The target is an outer membrane protein with a beta-barrel domain, from Sphingobacterium.

Target sequence: MKIYLSAITLALSIFSANSQTKLVHSLNRINLDVFATGVNYSKEFPIADRSTLEGSIGISSNYYFDDFAVQFRSKISVDYRFYYNIASRKRNGRNIHGNSASFIGATTFSHLFPINKIEQSDNESFLFGGAIFWGIRQQIKDSGFQVNFLAGPALAMDGLTERNPALYVRTGISYLF

Starting minibinder sequence: SLEELEKELEKEIKEIQKIRKEFEKEVDKIIEKTKSPIAKLIIYFSSVLILAPIDDQEDVLEIALAIVKAQIEEEKENQ

In silico complex, binder last:
Amino acid sequence: MKIYLSAITLALSIFSANSQTKLVHSLNRINLDVFATGVNYSKEFPIADRSTLEGSIGISSNYYFDDFAVQFRSKISVDYRFYYNIASRKRNGRNIHGNSASFIGATTFSHLFPINKIEQSDNESFLFGGAIFWGIRQQIKDSGFQVNFLAGPALAMDGLTERNPALYVRTGISYLF
Amino acid sequence: SLEELEKELEKEIKEIQKIRKEFEKEVDKIIEKTKSPIAKLIIYFSSVLILAPIDDQEDVLEIALAIVKAQIEEEKENQ
């Protein structure tokens, strides 16, 4: 246990030191997703001058309207983003706070265990998927809030046996700290 | 000439920056007149998405300008 914690701490320290010379910044976020109706915490950290990795953990909701039931499930994801215009935005004196720029990227995500069990759901199954996307992040003026939009093609797998092509869309508001 | 192309690219970049500033100013006026926080957010989101292709076009022009400037400097060194 202590050895693995030390290795994780060392890896995070290395990523933090590398971020100090980059255009993108290390950020914590509380994210409210509008369409997928979820709340999550994420940590974004630089891996290159204009690229980040972002790990996310949170809760998503599924509604079963026929029975007026709702299930909340834990969700994790890892996102890669390349902020292709952040250097141009900085040169032109535009706001790059909170990594405000346009990006392309990829995600892998999993919906893990249910927080509540309901009769309408296979409480033992989980969803696994990935997507590539284009998107925008923009800090709201002089606030700690940021608007987010991304979209792209996705492939979701139910229990590793069924592949479902989909459109991946995330939009919402983040609080940065 | 390369110098003429440099000046034309600089002009086009300035025109795009002016259009963006004017659009953002008009969006700010609309947001200020709007009372609903949700409506403000929707208007702001829409403006960010409308500006995205304009921002991408500016990036292409700035790359082209950087290439032209590098070629001008190379020609000066070869004289």

Every structure here is predicted, and every outcome is computed from those structures rather than measured.

## Variant 1: D28N+F45V

In the starting binder, Asp28 on helix 1 forms a salt bridge with target Lys141, and Phe45 on helix 2 rests against target strand residues Val147 and Asn148. Judged against the start, D28N+F45V confers diminished predicted binding.

The variant cannot be placed reliably on the target. Valine may be too short to cover the surface under the ring, though the lost charge could also contribute. The start remains the working design.

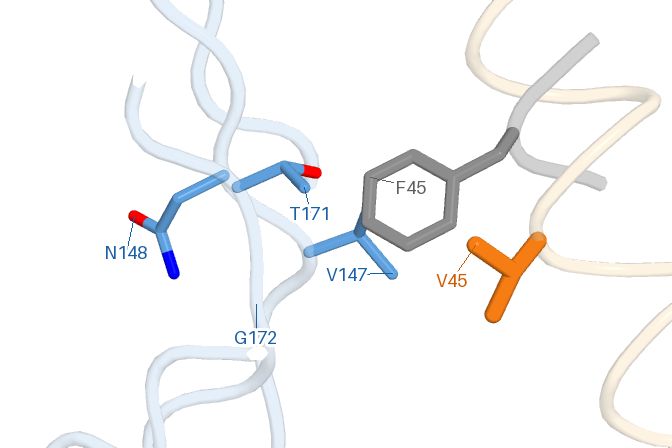
F45V beside target Val147, Asn148 and Thr171, with the old side chain in gray, the new one in orange and target residues in blue. Dashes in these pictures mark polar contacts in a single prediction; the description keeps to bonds found in a majority of the models.

## Variant 2: L49F+I54P

Binder Leu49 touches target Phe149, while Ile54, also on helix 2, has no consistent partner on the target. Relative to the working design, L49F+I54P seems to disfavor complex formation in the prediction.

No dependable binding arrangement emerges. The larger ring could crowd the target, and proline could distort the helix that carries most of the interface. Neither change is kept.

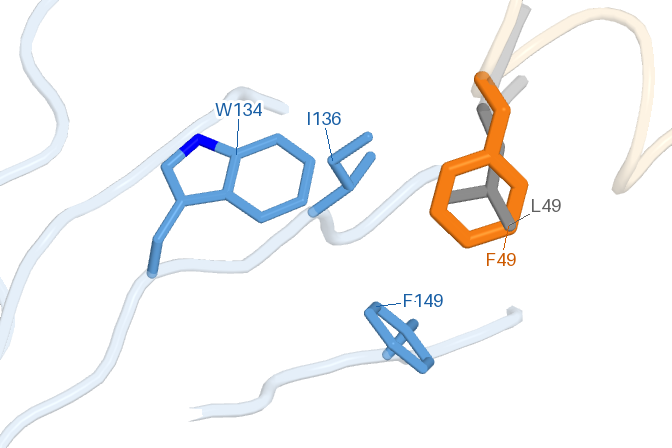
L49F with target Trp134, Ile136 and Phe149.

## Variant 3: V48H+D59T

Binder Val48 lies against target Ile136 and Gln138, and binder Asp59 hydrogen bonds to target Ser88. Set against the working design, the V48H+D59T variant is predicted to bind more weakly.

Its position on the target is uncertain. A bulkier, more polar histidine may fit poorly where valine meets the strand, but its effect cannot be separated from that of the threonine. Both are dropped.

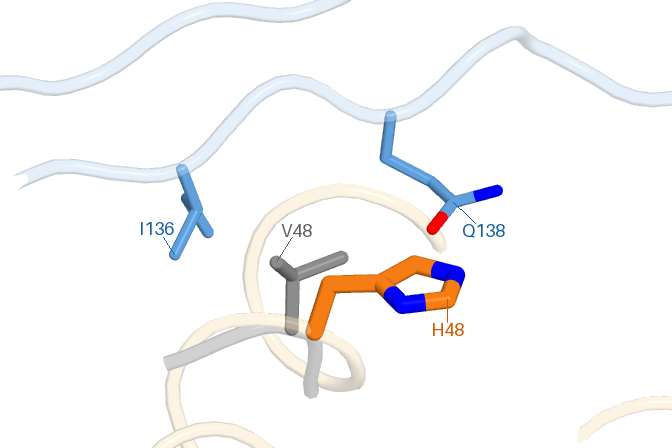
V48H next to target Ile136 and Gln138.

## Variant 4: Y44F

Binder Tyr44 sits on target Gln138, Ile140 and Val147 and hydrogen bonds to the backbone of target Gln139. The computed verdict on Y44F is beneficial.

Phe44 keeps the same packing partners and gives up the hydrogen bond. The ring therefore appears to be the useful part, and the hydroxyl may not repay the cost of shedding water on this partly nonpolar patch. Y44F enters the working design.

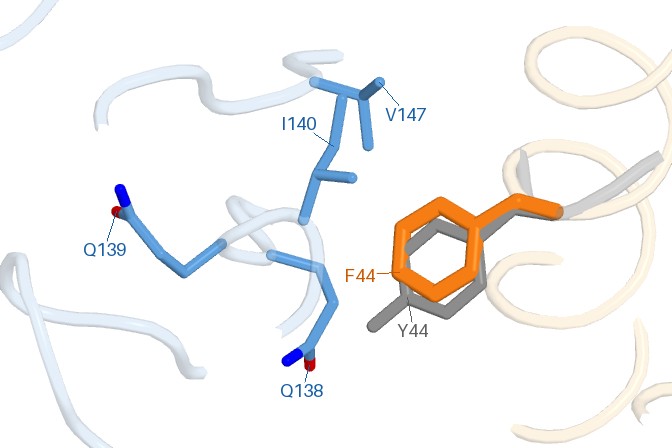
Y44F among target Gln138, Gln139, Ile140 and Val147, with the old binder laid onto the new pose.

## Variant 5: L41V+F44M

Binder Leu41 contacts target Ile173, and one helical turn away Phe44 covers target Gln138, Ile140 and Val147. Grafting L41V+F44M onto the working design greatly loosens its predicted grip.

The model finds no convincing placement. Valine shortens one hydrophobic contact while methionine replaces a flat ring with a flexible chain, so two neighboring supports may weaken together. The working design stands.

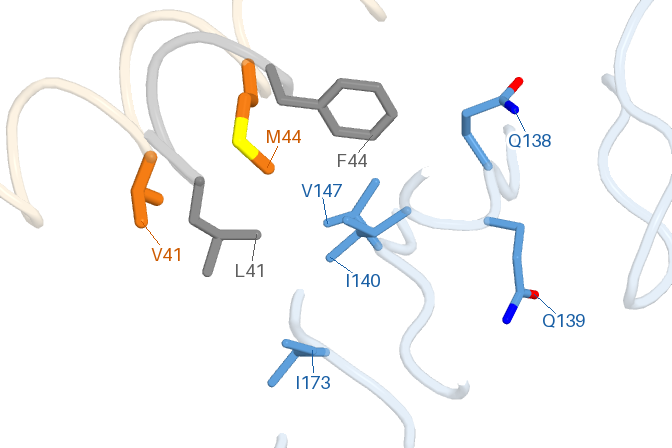
L41V+F44M laid onto the earlier design's pose, near target Gln138, Ile140, Val147 and Ile173.

## Variant 6: F45N+E62L

In the working design, Phe45 meets target Val147, Asn148 and Phe149, and Glu62 pairs with target Arg91. Judged against that design, F45N+E62L confers sharply diminished binding in the prediction.

With no trustworthy complex to inspect, the cause can only be inferred. Asparagine removes a ring from the strand surface and leucine removes a salt bridge to the target's helix, and either loss could matter. The pair is set aside.

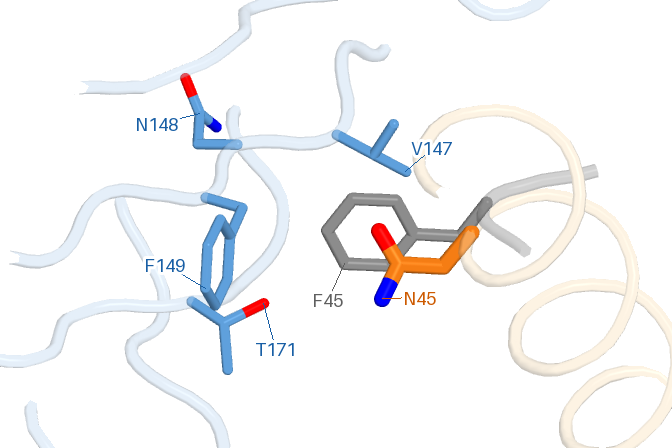
F45N facing target Val147, Asn148, Phe149 and Thr171.

## Variant 7: L41F+F44V

These changes replace binder Leu41, which touches target Ile173, and binder Phe44, which lies over target Gln138, Ile140 and Val147. Relative to the working design, L41F+F44V is predicted to strongly disfavor complex formation.

The new contacts are unresolved. A ring added at position 41 apparently cannot make up for one removed at 44, which suggests that the shape at each site matters beyond overall hydrophobicity. Neither change carries forward.

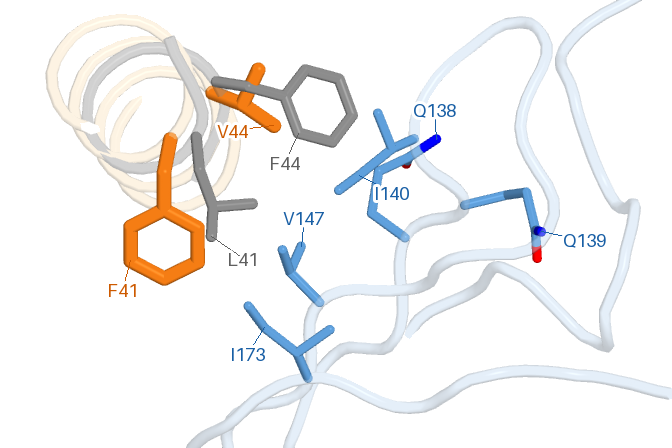
L41F+F44V with target Gln138, Ile140, Val147 and Ile173.

## Variant 8: A52S

Binder Ala52 sits against target Trp134. Compared side by side, the A52S variant and the working design are expected to bind about equally.

Ser52 still touches the tryptophan. Serine is probably small enough to occupy the same space, and its hydroxyl gains no hydrogen bond to the target. Alanine stays.

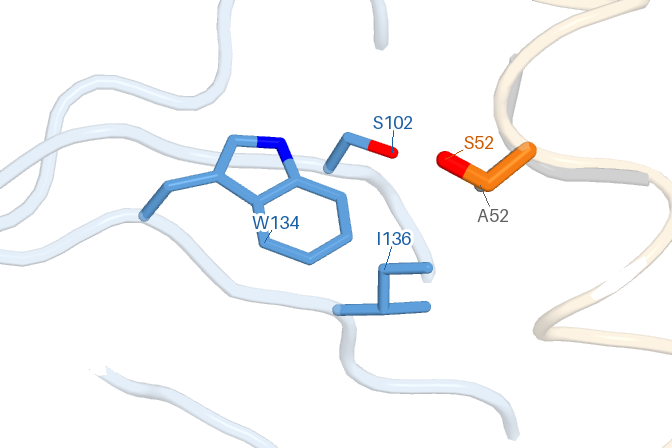
A52S near target Ser102, Trp134 and Ile136.

## Variant 9: Q71I+E74L

Binder Gln71 and Glu74 lie toward the end of helix 2, and neither engages the target consistently. The predicted effect of Q71I+E74L is inconsequential.

Ile71 and Leu74 also form no lasting contact. Extra hydrophobic surface presumably offers little without a partner to bury it against, and the changes are not adopted.

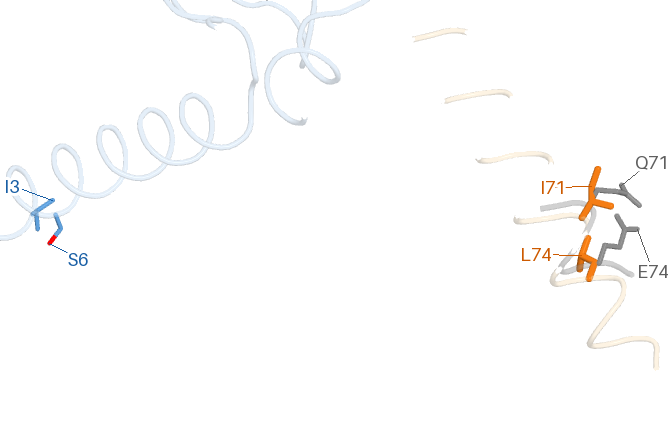
Q71I+E74L, drawn with target Ile3 and Ser6.

## Variant 10: D55L+D56A

Binder Asp55 forms salt bridges with target Arg89 and Arg94, while binder Asp56 leans on target Tyr84 and hydrogen bonds to it. Putting D55L+D56A into the working design loosens its modelled grip severely.

The variant settles into no clear orientation. Leucine and alanine can neither balance the arginines' charge nor accept a hydrogen bond through their side chains, so at least one of these aspartates is likely important. Both aspartates are retained.

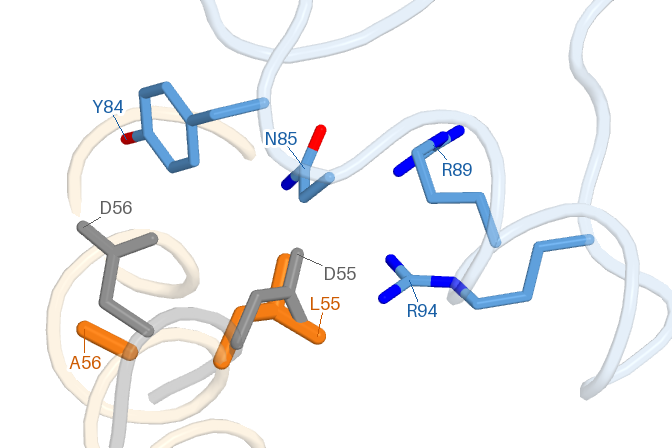
D55L+D56A laid onto the earlier design's pose, beside target Tyr84, Asn85, Arg89 and Arg94.

## Variant 11: L49F

Binder Leu49, which contacts target Phe149, now changes alone. Judged against the working design, L49F confers diminished predicted binding.

The bound geometry is again uncertain, but this time the loss belongs to a single change. A rigid ring may not fit the space that leucine fills, so the result of variant 2 need not come from proline alone. Leu49 stays.

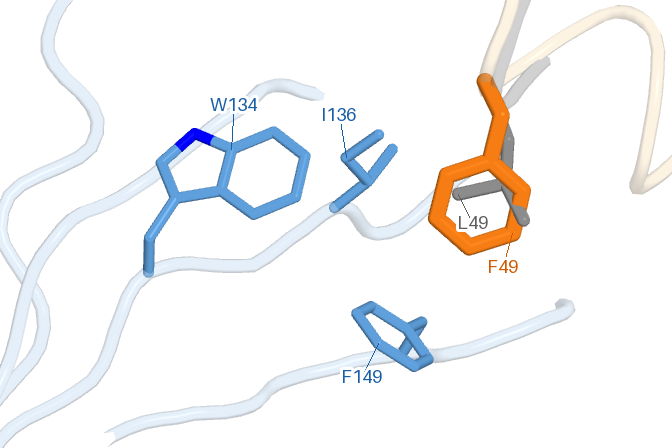
The single change L49F beside target Trp134, Ile136 and Phe149.

## Variant 12: L41Y+F44Y

Tyrosine replaces both binder Leu41, the partner of target Ile173, and binder Phe44, on target Gln138, Ile140 and Val147. Relative to the working design, L41Y+F44Y seems to disfavor the modelled complex heavily.

No reliable contacts can be assigned. F44Y undoes the earlier gain, and the size of the drop suggests that a large, polar-tipped ring at position 41 adds its own cost. The working design is unchanged.

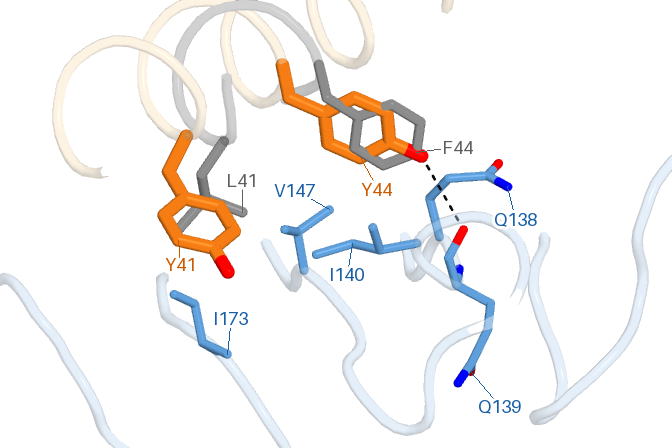
L41Y+F44Y among target Gln138, Gln139, Ile140, Val147 and Ile173.

## Variant 13: E24P+D59N

Binder Glu24 on helix 1 pairs with target Arg94, and binder Asp59 hydrogen bonds to target Ser88. Next to the working design, the E24P+D59N variant is predicted to bind far more weakly.

The prediction leaves its docking in doubt. Proline removes a salt bridge and may disrupt helix 1, though a contribution from Asn59 cannot be excluded. Both changes are discarded.

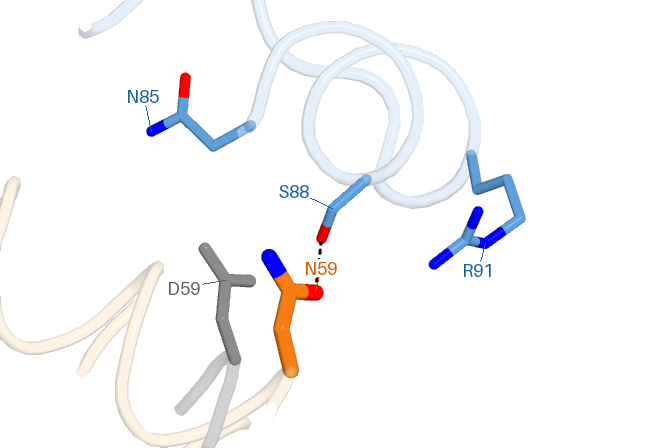
D59N near target Asn85, Ser88 and Arg91.

## Variant 14: F45Y+D59F

Binder Phe45 lies on target Val147, Asn148 and Phe149, while further along helix 2 Asp59 bonds to the target's Ser88. The computed verdict on F45Y+D59F is strongly beneficial.

Tyr45 stays against target Val147 and Phe149 and adds a hydrogen bond to target Thr171. Phe59 trades the serine bond for packing against target Tyr84 and Asn85. One change plausibly satisfies a polar group on the strands while the other buries loop surface, but their shares of the gain are unknown. Both join the working design.

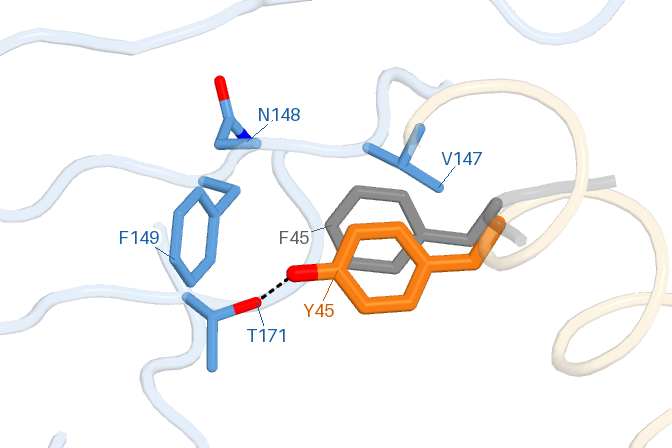
F45Y with target Val147, Asn148, Phe149 and Thr171.

## Variant 15: D28W

Binder Asp28 makes a salt bridge with target Lys141. Grafting D28W onto the working design leaves its predicted grip essentially unchanged.

Trp28 rests against the same lysine. Either the salt bridge contributes little or the new packing offsets its loss, which hints that F45V is the costlier change in variant 1. Asp28 is kept.

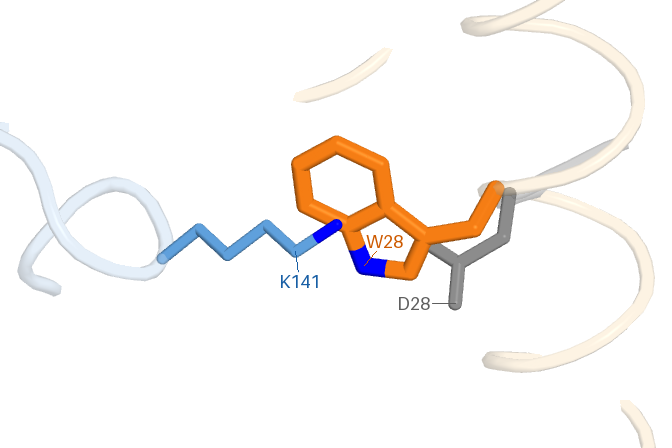
D28W beside target Lys141, with the old binder laid onto the new pose.

## Variant 16: Y45H+F59L

Binder Tyr45 touches target Val147 and Phe149 and hydrogen bonds to Thr171, while binder Phe59 covers target Tyr84 and Asn85. Judged against the working design, Y45H+F59L confers improved predicted binding.

His45 preserves the tyrosine's contacts and adds a hydrogen bond to the backbone of target Asn148. Leu59 meets the same loop residues as phenylalanine. Histidine's compact ring, with its two nitrogens, may suit this mix of nonpolar side chains and polar groups, although leucine could also simply fit the loop better. Both changes carry forward.

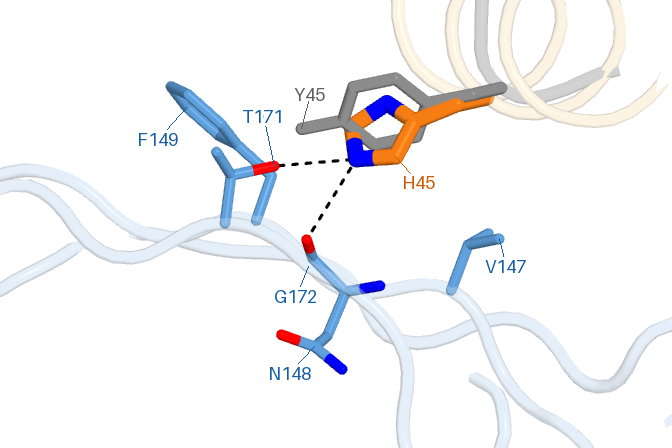
Y45H facing target Val147, Asn148, Phe149 and Thr171.

## Variant 17: H45Q+E58Y

Binder His45 sits on target Val147 and Phe149, with hydrogen bonds to Thr171 and the Asn148 backbone. Binder Glu58 hydrogen bonds to target Asn92. Relative to the working design, H45Q+E58Y is predicted to strongly disfavor complex formation.

The variant has no well-defined bound position. Glutamine can hydrogen bond but lacks a ring, and tyrosine may be a poor substitute for an acid beside the target's arginine-rich helix. Either could explain the loss, and neither is kept.

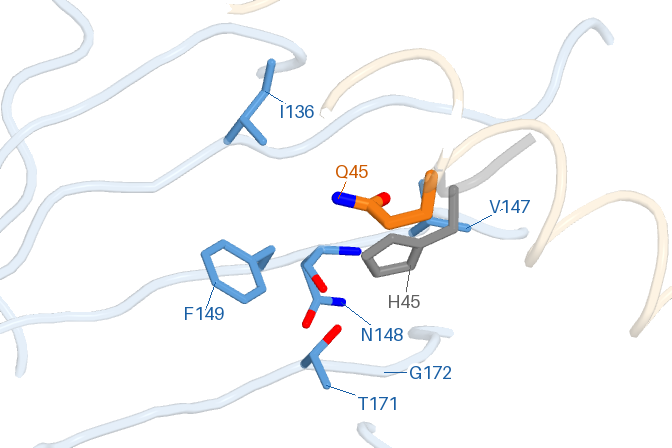
H45Q laid onto the earlier design's pose, near target Val147, Asn148, Phe149 and Thr171.

## The resulting design

The best design is variant 16, which differs from the start by Y44F+F45H+D59L. It is predicted to bind far better than the start, and its interface is modelled with confidence.

Final sequence: SLEELEKELEKEIKEIQKIRKEFEKEVDKIIEKTKSPIAKLIIFHSSVLILAPIDDQELVLEIALAIVKAQIEEEKENQ

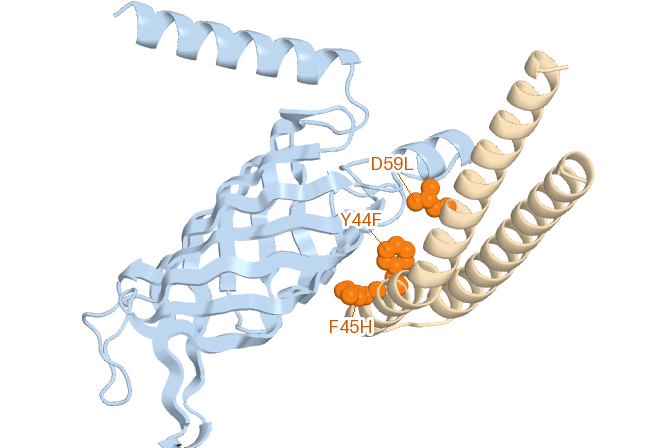
The whole final complex, with the target in pale blue, the binder in pale orange and the side chains of Y44F+F45H+D59L as orange spheres.

## What this target wants from a binder

The predictions favor a helix that presents a mostly hydrophobic stretch to the target's strands, followed by an acidic stretch facing its helix and loops. On the strands, binder Leu41 meets target Ile173, and binder Phe44 covers the patch around target Ile140 and Val147, where it does better than tyrosine. Binder Val48, Leu49 and Ala52 continue the stripe over target Ile136, Phe149 and Trp134, respectively. Leucine is preferred to phenylalanine at 49, and either alanine or serine serves at 52.

Binder position 45 appears to favor a ring that can also hydrogen bond, reaching target Thr171 and, with histidine, the Asn148 backbone. Position 59 appears to favor a hydrophobic side chain against target Tyr84 and Asn85. The gains at these two positions come only in pairs, so neither preference is isolated.

In the polar region, the favored design keeps binder Asp55 against target Arg89 and Arg94, Asp56 against target Tyr84, Glu58 against target Asn92, and Glu62 against target Ser88, Arg91 and Asn92. Helix 1 plays a smaller part, with Gln17 bonding to target Asn92 and Arg20 lying against target Arg94 despite their like charges.

The predictions argue against stripping the acids at binder positions 55 and 56, removing the rings at 44 or 45, replacing Leu41, putting histidine at 48 or introducing proline into the helices, although each of these cautions rests on paired changes. Added hydrophobic surface at 28, 71 and 74 brings no predicted benefit.